Student: A lone phenylalanine stands among the leucines and methionines of this helical site on the C-terminal domain of a bacterial YicC-like endoribonuclease. Here are the two chains.

Target: MKELKAGREREGAELARLINDRLTSIEEDVVTLRVLVPQMLATQRQKVLDRFADMKAEMDPQRLEQEMVMLAQKSDVAEELDRLSTHIIEVRRVLKSGGAAGRRLDFLMQELNREANTLGSKAFDPRSTQAAVNLKVLIEQMREQVQNIE

Starting minibinder: PSEREKQQERILAVARIAQPYIDDPEAAIKSLREEVAKKEGEGKLSKEELKFAKIMLYLGENMSPEGFKLFLRQLQ

This is the structural model for those sequences.
Amino acid sequence: MKELKAGREREGAELARLINDRLTSIEEDVVTLRVLVPQMLATQRQKVLDRFADMKAEMDPQRLEQEMVMLAQKSDVAEELDRLSTHIIEVRRVLKSGGAAGRRLDFLMQELNREANTLGSKAFDPRSTQAAVNLKVLIEQMREQVQNIE
Amino acid sequence: PSEREKQQERILAVARIAQPYIDDPEAAIKSLREEVAKKEGEGKLSKEELKFAKIMLYLGENMSPEGFKLFLRQLQ
């Protein structure tokens, strides 16, 4: 009885450690993205300035407008990054609380996946594309672990 | 500064005329038209600045208000 209970406690602690390790990697990727996004916006601004200065581009107003709308949609990732950070904090809190948290953890994994998918769909720079891919992999690894604790 | 950087400063100088009104694109166009005409009459615009101003006015007059607002935000 004591040996069986101790075995279960070691397995639970190892699972929490695995999830926390992935969360730390996700946090590092979020920090990287917060640095990359301003750089990506500056690059896009420079491309607009270069096209305007070129004077060779007879600017089609409707086409340029469509490009500006698309760029605005793809560049607005601050909310997704903030939601990722919030979800990470909540996962750590649920892990610390202990108890039967499988359903809540599964919900939080789905929320993390949603934000990573949105970041991936908004990526237009190779570095941000790679970061979004890394986020998805880390989140899926955690989801698999959460599903196994049931 | 490079010729590319000089051209960019000219573009940004013209765009600054519209920036106070960025949330009201019709007012931004009006301000740009009026201030450009004033500065041209005073000889305070270079030939290149006037060229960029005319292109910005053309875009503003032919884009939706929201489209022009998004364009001006790229030039901030």

Tutor: That is the target's Phe52, which faces the binder's first, third and fourth helices. However believable they seem, all structures and binding effects here are computed, not measured.

Student: In the binder, what happens with glycine in place of Leu12 and tyrosine in place of Gly67?

Tutor: The modelled interface deteriorates sharply, leaving no reliable placement. Leu12, in the first helix, rests against the target's Arg45 and Leu49, while Gly67, in the fourth, grazes its Glu65. Glycine removes a greasy side chain and tyrosine may crowd the target, but either could be responsible.

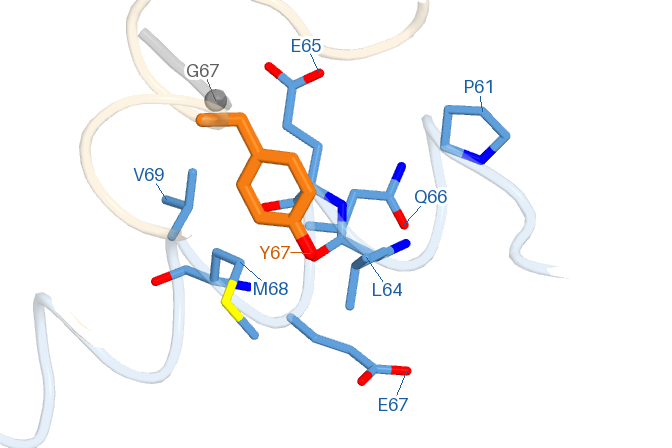
Tyrosine in place of Gly67, overlaid on the earlier pose near target Glu65 and Met68, with the old side chain gray, the new orange and target residues blue. Dashes in these pictures mark polar contacts in a single prediction; the description keeps to bonds found in a majority of the models.

Student: And phenylalanine in place of Met63, with arginine in place of Phe71?

Tutor: That mutant is a much poorer predicted binder, with no dependable pose. The binder's loop residue Met63 touches target Pro61, Leu64 and Glu65, and its fourth-helix Phe71 meets target Phe52, Leu64 and Met68. Burying arginine's charge there is probably costly.

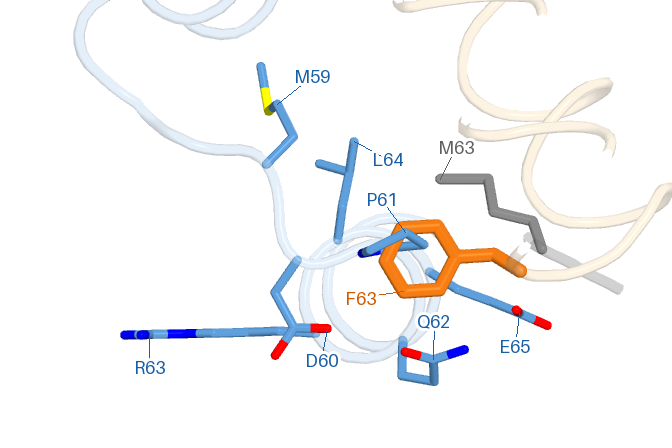
Phenylalanine in place of Met63, overlaid on the earlier pose near target Pro61, Leu64 and Glu65.

Student: What about tryptophan in place of Met56 and alanine in place of Met63?

Tutor: The modelled interface deteriorates greatly, and its arrangement is uncertain. Met56, in the third helix, leans on target Phe52. Tryptophan might be too large there, or alanine too short to replace the loop methionine.

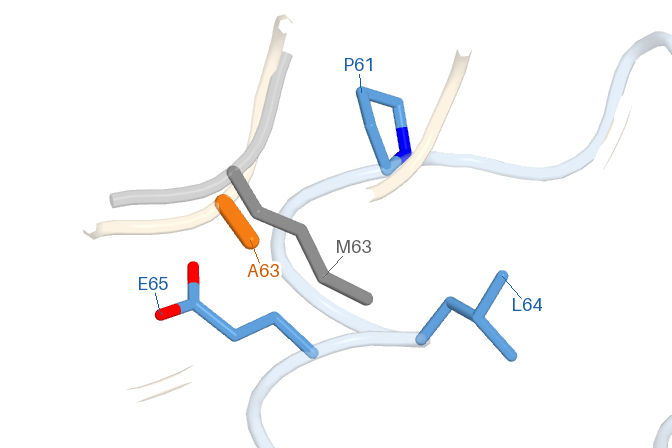
Alanine in place of Met63, with target Pro61, Leu64 and Glu65.

Student: Suppose we put tyrosine in place of both Leu59 and Phe71?

Tutor: We get a far poorer predicted binder that cannot be placed reliably. The third helix's Leu59 contacts target Met59, Pro61 and Leu64, beside the patch under Phe71. These mostly nonpolar surroundings may not accommodate extra bulk and hydroxyl groups.

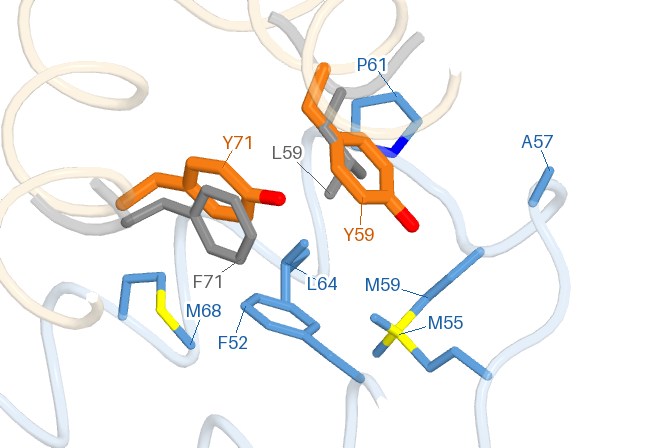
Tyrosine in place of Leu59 and Phe71, with target Phe52, Met59, Leu64 and Met68.

Student: How does valine in place of Tyr58 fare, with asparagine in place of Gly67?

Tutor: The modelled interface deteriorates. Valine, in the third helix, keeps tyrosine's contact with target Pro61, and asparagine reaches target Val69. Other contacts come and go, with binder Lys51 and Phe52 leaving target Met55, which suggests a less favorable seating.

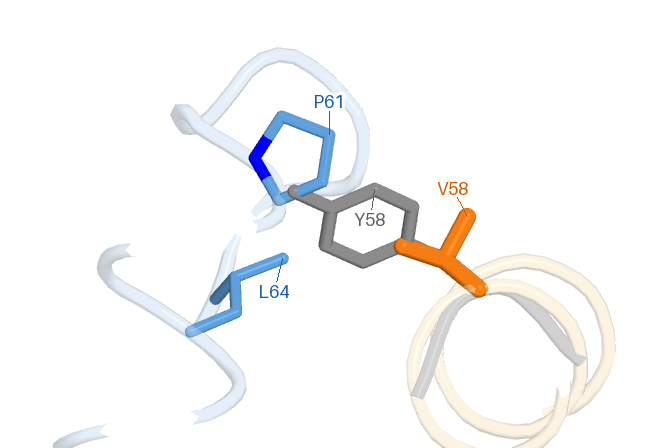
Valine in place of Tyr58 near target Pro61 and Leu64, with the old binder overlaid on the new pose.

Student: What of phenylalanine in place of Ile11 and tryptophan in place of Leu12?

Tutor: This is a much poorer predicted binder, without a trustworthy pose. Ile11 nestles against target Leu49, Phe52 and Ala53, and its neighbor Leu12 shares that leucine. Two rings may hold the first helix away from the target.

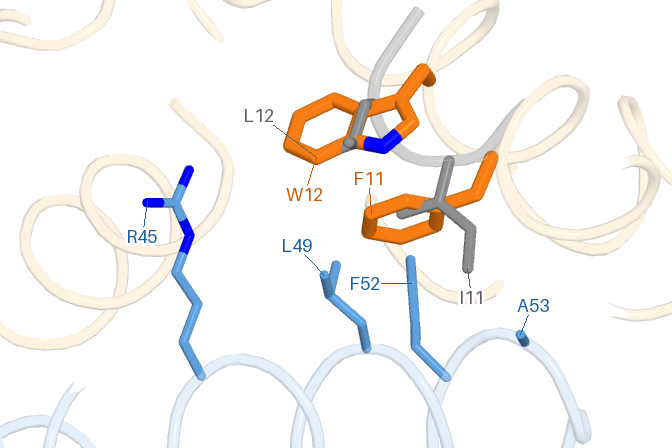
Phenylalanine in place of Ile11 and tryptophan in place of Leu12, with target Arg45, Leu49, Phe52 and Ala53.

Student: And tyrosine in place of Leu12, with asparagine in place of Gln74?

Tutor: The modelled interface deteriorates badly, and no clear pose emerges. Gln74, in the fourth helix, makes a backbone hydrogen bond to target Arg45. Asparagine could in principle keep that, so suspicion falls on replacing Leu12, though neither mutation is isolated.

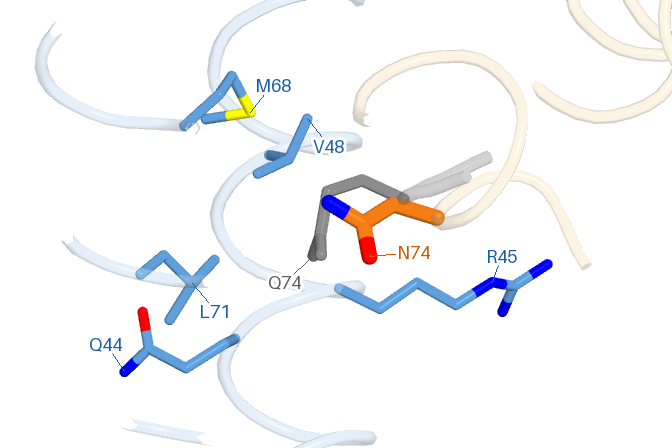
Asparagine in place of Gln74, overlaid on the earlier pose near target Gln44, Arg45 and Val48.

Student: What follows from threonine in place of Ile55 and leucine in place of Ser64?

Tutor: A poorer predicted binder. Ile55, in the third helix, touches target Phe52 and Met55, whereas the smaller threonine reaches only Phe52. In the loop, leucine still touches target Glu65 but loses both the backbone and side-chain hydrogen bonds of Ser64.

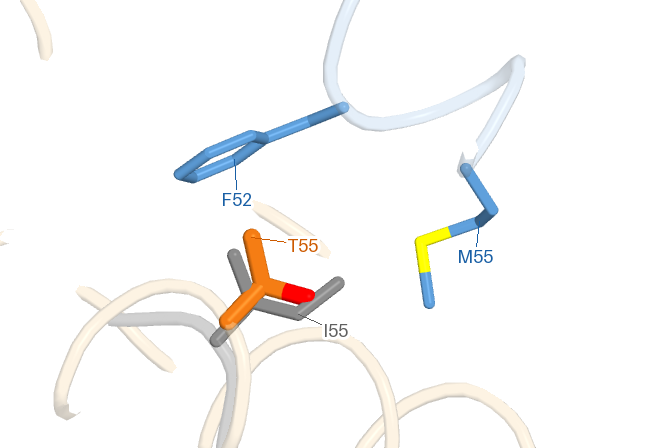
Threonine in place of Ile55, with target Phe52 and Met55.

Student: How about alanine in place of the binder's own Phe52, and lysine in place of Leu75?

Tutor: The modelled interface deteriorates severely, with no credible placement. That third-helix ring covers target Phe52, Ala53 and Met55, while the fourth helix's Leu75 meets target Leu49. Both mutations plausibly weaken hydrophobic packing.

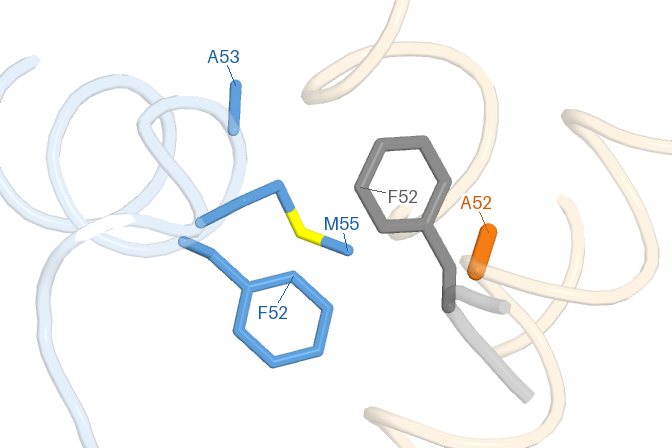
Alanine in place of binder Phe52, overlaid on the earlier pose near target Phe52, Ala53 and Met55.

Student: What about serine in place of Val36 and tyrosine in place of Ile55?

Tutor: The modelled interface improves, and this mutant replaces the starting design as the reference. Tyrosine keeps isoleucine's contacts with target Phe52 and Met55 and extends to target Met59. Position 36, in the second helix, has no lasting target contact either way, so the ring's reach is the likelier explanation, though unproven. Binder Gln74 also trades its backbone hydrogen bond to target Arg45 for packing.

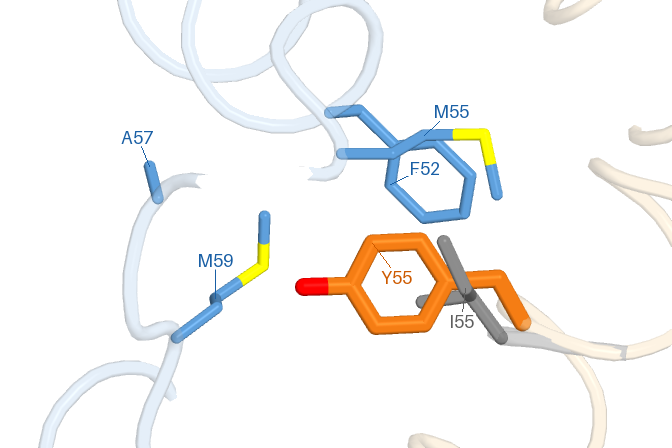
Tyrosine in place of Ile55, with target Phe52, Met55 and Met59.

Student: On that reference, what do arginine in place of Lys51 and alanine in place of Leu59 do?

Tutor: The modelled interface is essentially unchanged, so the reference stays. Arginine, in the third helix, settles against target Met55, which lysine only brushes. Alanine keeps leucine's contact with target Phe52 but loses Pro61. The effects may cancel, or both be small.

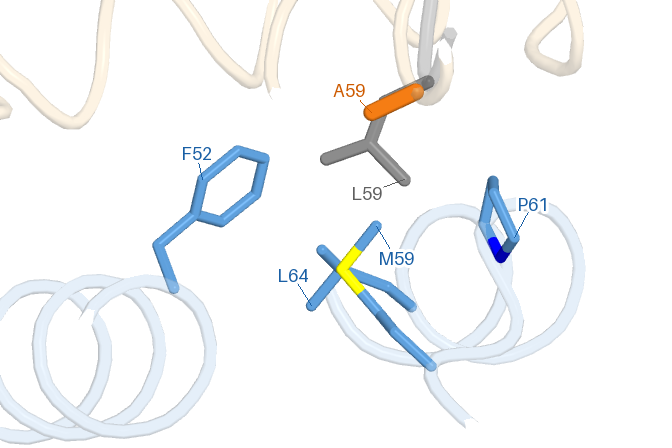
Alanine in place of Leu59, with target Phe52, Met59, Pro61 and Leu64.

Student: And valine in place of Gln8, with leucine in place of Gln74?

Tutor: This is a better predicted binder and becomes the reference. Gln74 touches target Gln44, Arg45 and Met68; leucine drops Gln44, adds Val48 and Leu71, and restores the backbone hydrogen bond to Arg45. Valine, in the first helix, keeps target Leu49 but gives up a hydrogen bond to Gln46, and binder Arg4 loses its salt bridge to target Asp50. Nonpolar packing seems to outweigh those losses.

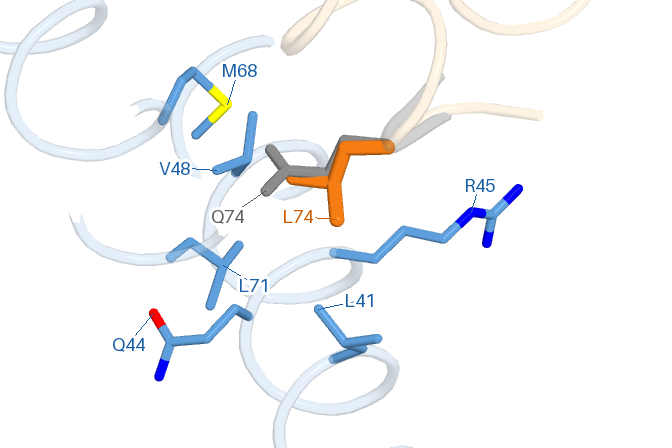
Leucine in place of Gln74, with target Arg45, Val48, Met68 and Leu71.

Student: What comes of leucine in place of Met63 and tyrosine in place of Leu75?

Tutor: The modelled interface deteriorates steeply. Leucine keeps methionine's partners and adds target Met68. Tyrosine still touches target Leu49, but the position's backbone hydrogen bond to Arg45 disappears, and binder Val8, Ile11 and Leu12 all leave Leu49. The ring may displace the first helix.

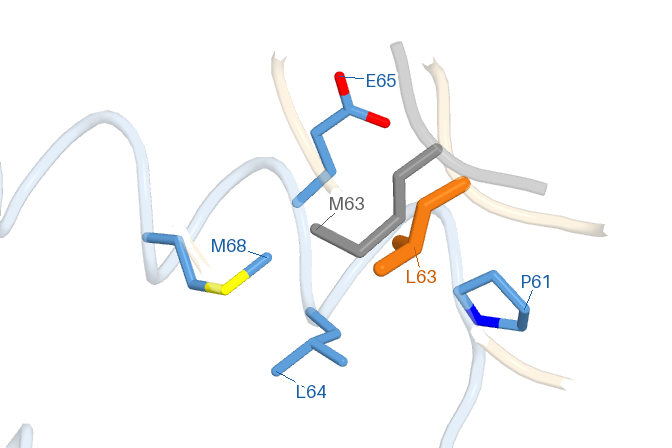
Leucine in place of Met63, with target Pro61, Leu64, Glu65 and Met68.

Student: Would lysine in place of both Met63 and Gly67 suit the target's nearby Glu65?

Tutor: That gives a far poorer predicted binder with no settled pose. Any charge attraction is perhaps outweighed by losing methionine's fit against target Pro61 and Leu64, or by crowding where glycine skims target Glu65 and Met68.

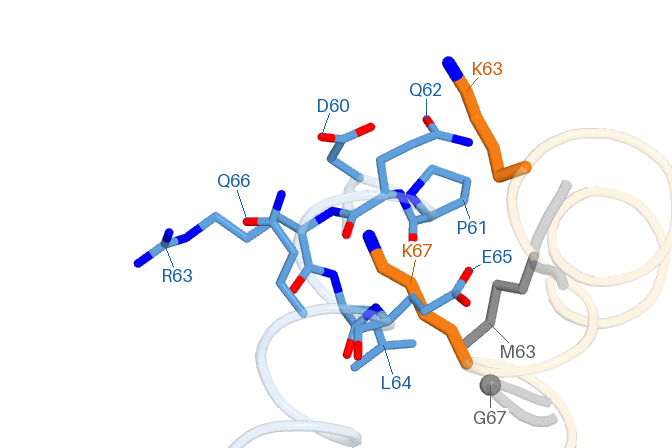
Lysine in place of Met63 and Gly67, overlaid on the earlier pose near target Pro61, Leu64 and Glu65.

Student: What about tyrosine in place of Phe52 and phenylalanine in place of Met56?

Tutor: The modelled interface holds roughly level, and the reference stands. Both rings touch target Phe52, although tyrosine loses target Ala53 and Met55. Binder Arg4 regains its salt bridge to target Asp50. Together, these aromatics appear tolerated.

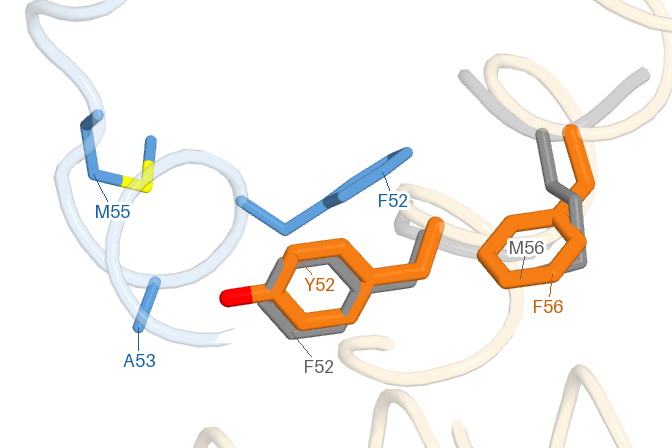
Tyrosine in place of binder Phe52 and phenylalanine in place of Met56, with target Phe52, Ala53 and Met55.

Student: And phenylalanine in place of Leu70, with tyrosine in place of Leu74?

Tutor: The mutant is a much poorer predicted binder. Phenylalanine, in the fourth helix, keeps target Met68 and Ala72 but loses Val69. Tyrosine retains leucine's partners, adding target Gln44 and another hydrogen bond to Arg45. Elsewhere, binder Ile11, Leu59 and Phe71 each lose a contact, so the bulk may disturb the wider fit.

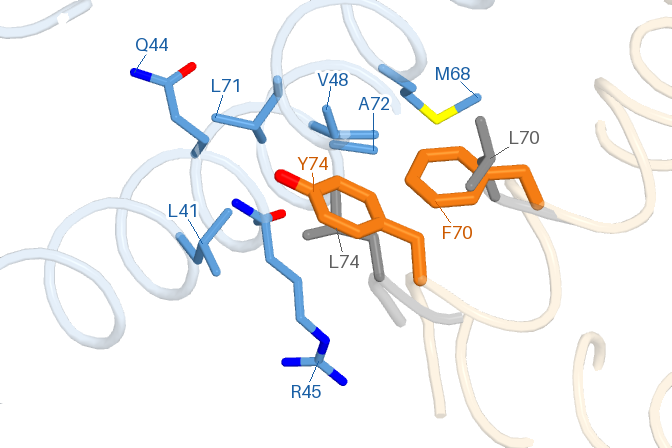
Tyrosine in place of Leu74 and phenylalanine in place of Leu70, with target Arg45, Val48, Met68 and Ala72.

Student: How do alanine in place of Phe52 and tyrosine in place of Leu75 combine?

Tutor: The modelled interface deteriorates heavily. Alanine scarcely reaches target Phe52 and Met55. With tyrosine at 75, the backbone hydrogen bond to target Arg45 is again missing, and binder Val8 and Leu12 again leave target Leu49, strengthening the suspicion of crowding.

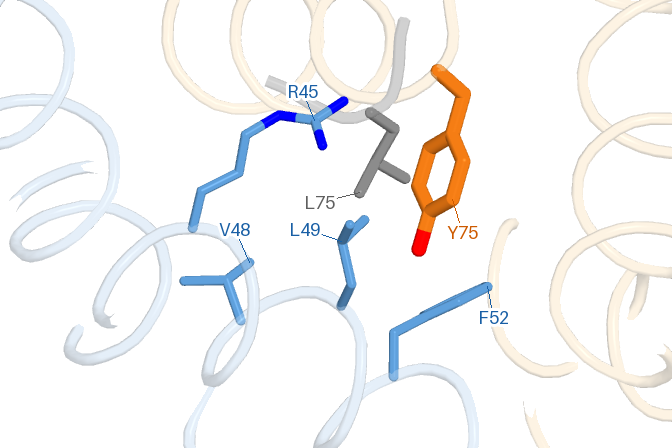
Tyrosine in place of Leu75, with target Arg45, Val48, Leu49 and Phe52.

Student: What happens with glutamate in place of Phe52 and arginine in place of Gln76?

Tutor: It is a poorer predicted binder. Arginine, at the chain's end, preserves the backbone hydrogen bond to target Arg45. Glutamate only grazes target Phe52 and loses Ala53 and Met55; a carboxylate is presumably a poor substitute for a ring on that greasy surface.

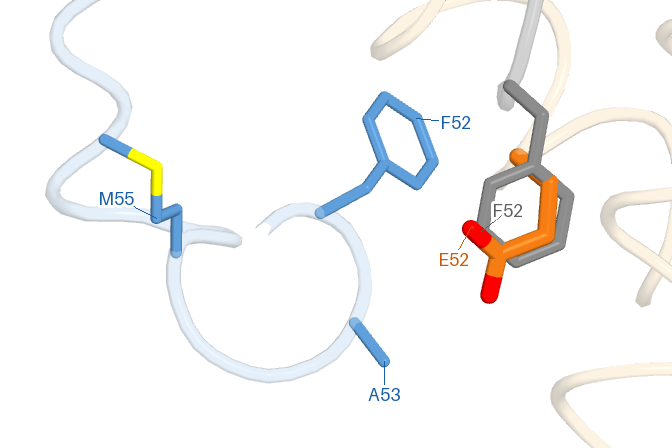
Glutamate in place of binder Phe52, with target Phe52, Ala53 and Met55.

Student: And leucine in place of Gly67, with isoleucine in place of Leu75?

Tutor: The modelled interface deteriorates greatly. Isoleucine keeps both links, to target Arg45 and Leu49. Leucine presses against target Glu65, Met68 and Val69, while binder Met63 loses target Pro61 and binder Ser64 loses its side-chain hydrogen bond to Glu65. A side chain at 67 may push the loop away.

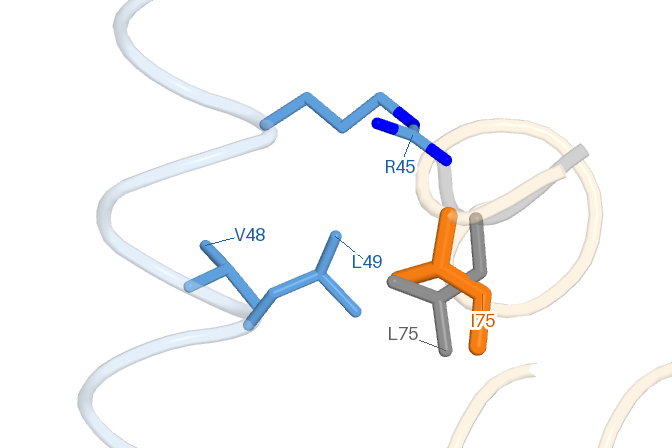
Isoleucine in place of Leu75, with target Arg45, Val48 and Leu49.

Student: Which design comes out best overall?

Tutor: The reference carrying Val8, Ser36, Tyr55 and Leu74, a far better predicted binder than the start, with a confidently modelled interface.

Its sequence: PSEREKQVERILAVARIAQPYIDDPEAAIKSLREESAKKEGEGKLSKEELKFAKYMLYLGENMSPEGFKLFLRLLQ

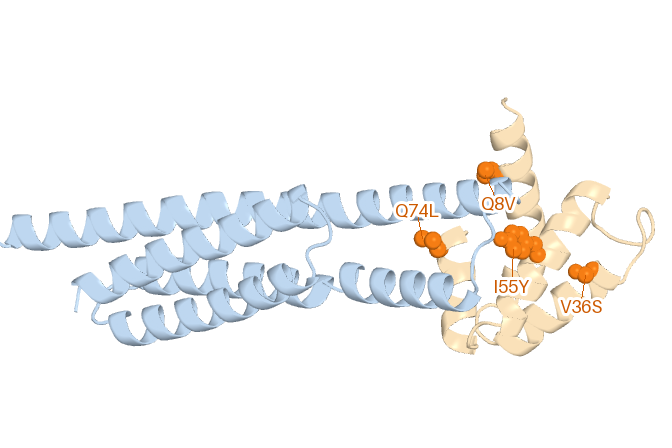
The whole final complex, target pale blue and binder pale orange, with side chains that differ from the start as orange spheres.

Student: So what does this target want from a binder?

Tutor: The predictions favor closely fitted hydrophobic side chains, though paired mutations leave individual credit uncertain. Around target Phe52, they favor an aromatic at binder position 52, phenylalanine at 71, and tyrosine at 55, which in the final model also hydrogen-bonds to the backbone of target Met59. Target Leu49 suits the aliphatic cluster of binder Val8, Ile11, Leu12 and Leu75. Leucine at 74 fits against target Val48, Met68 and Leu71, while the binder's tail makes backbone hydrogen bonds to target Arg45. Near target Glu65, the predictions favor keeping binder Met63, the hydrogen-bonding Ser64 and the tiny Gly67.

They argue against rings at binder positions 11, 12, 70, 74 and 75, any side chain at 67, and charges at 52, 63, 71 or 75, where nonpolar surfaces meet.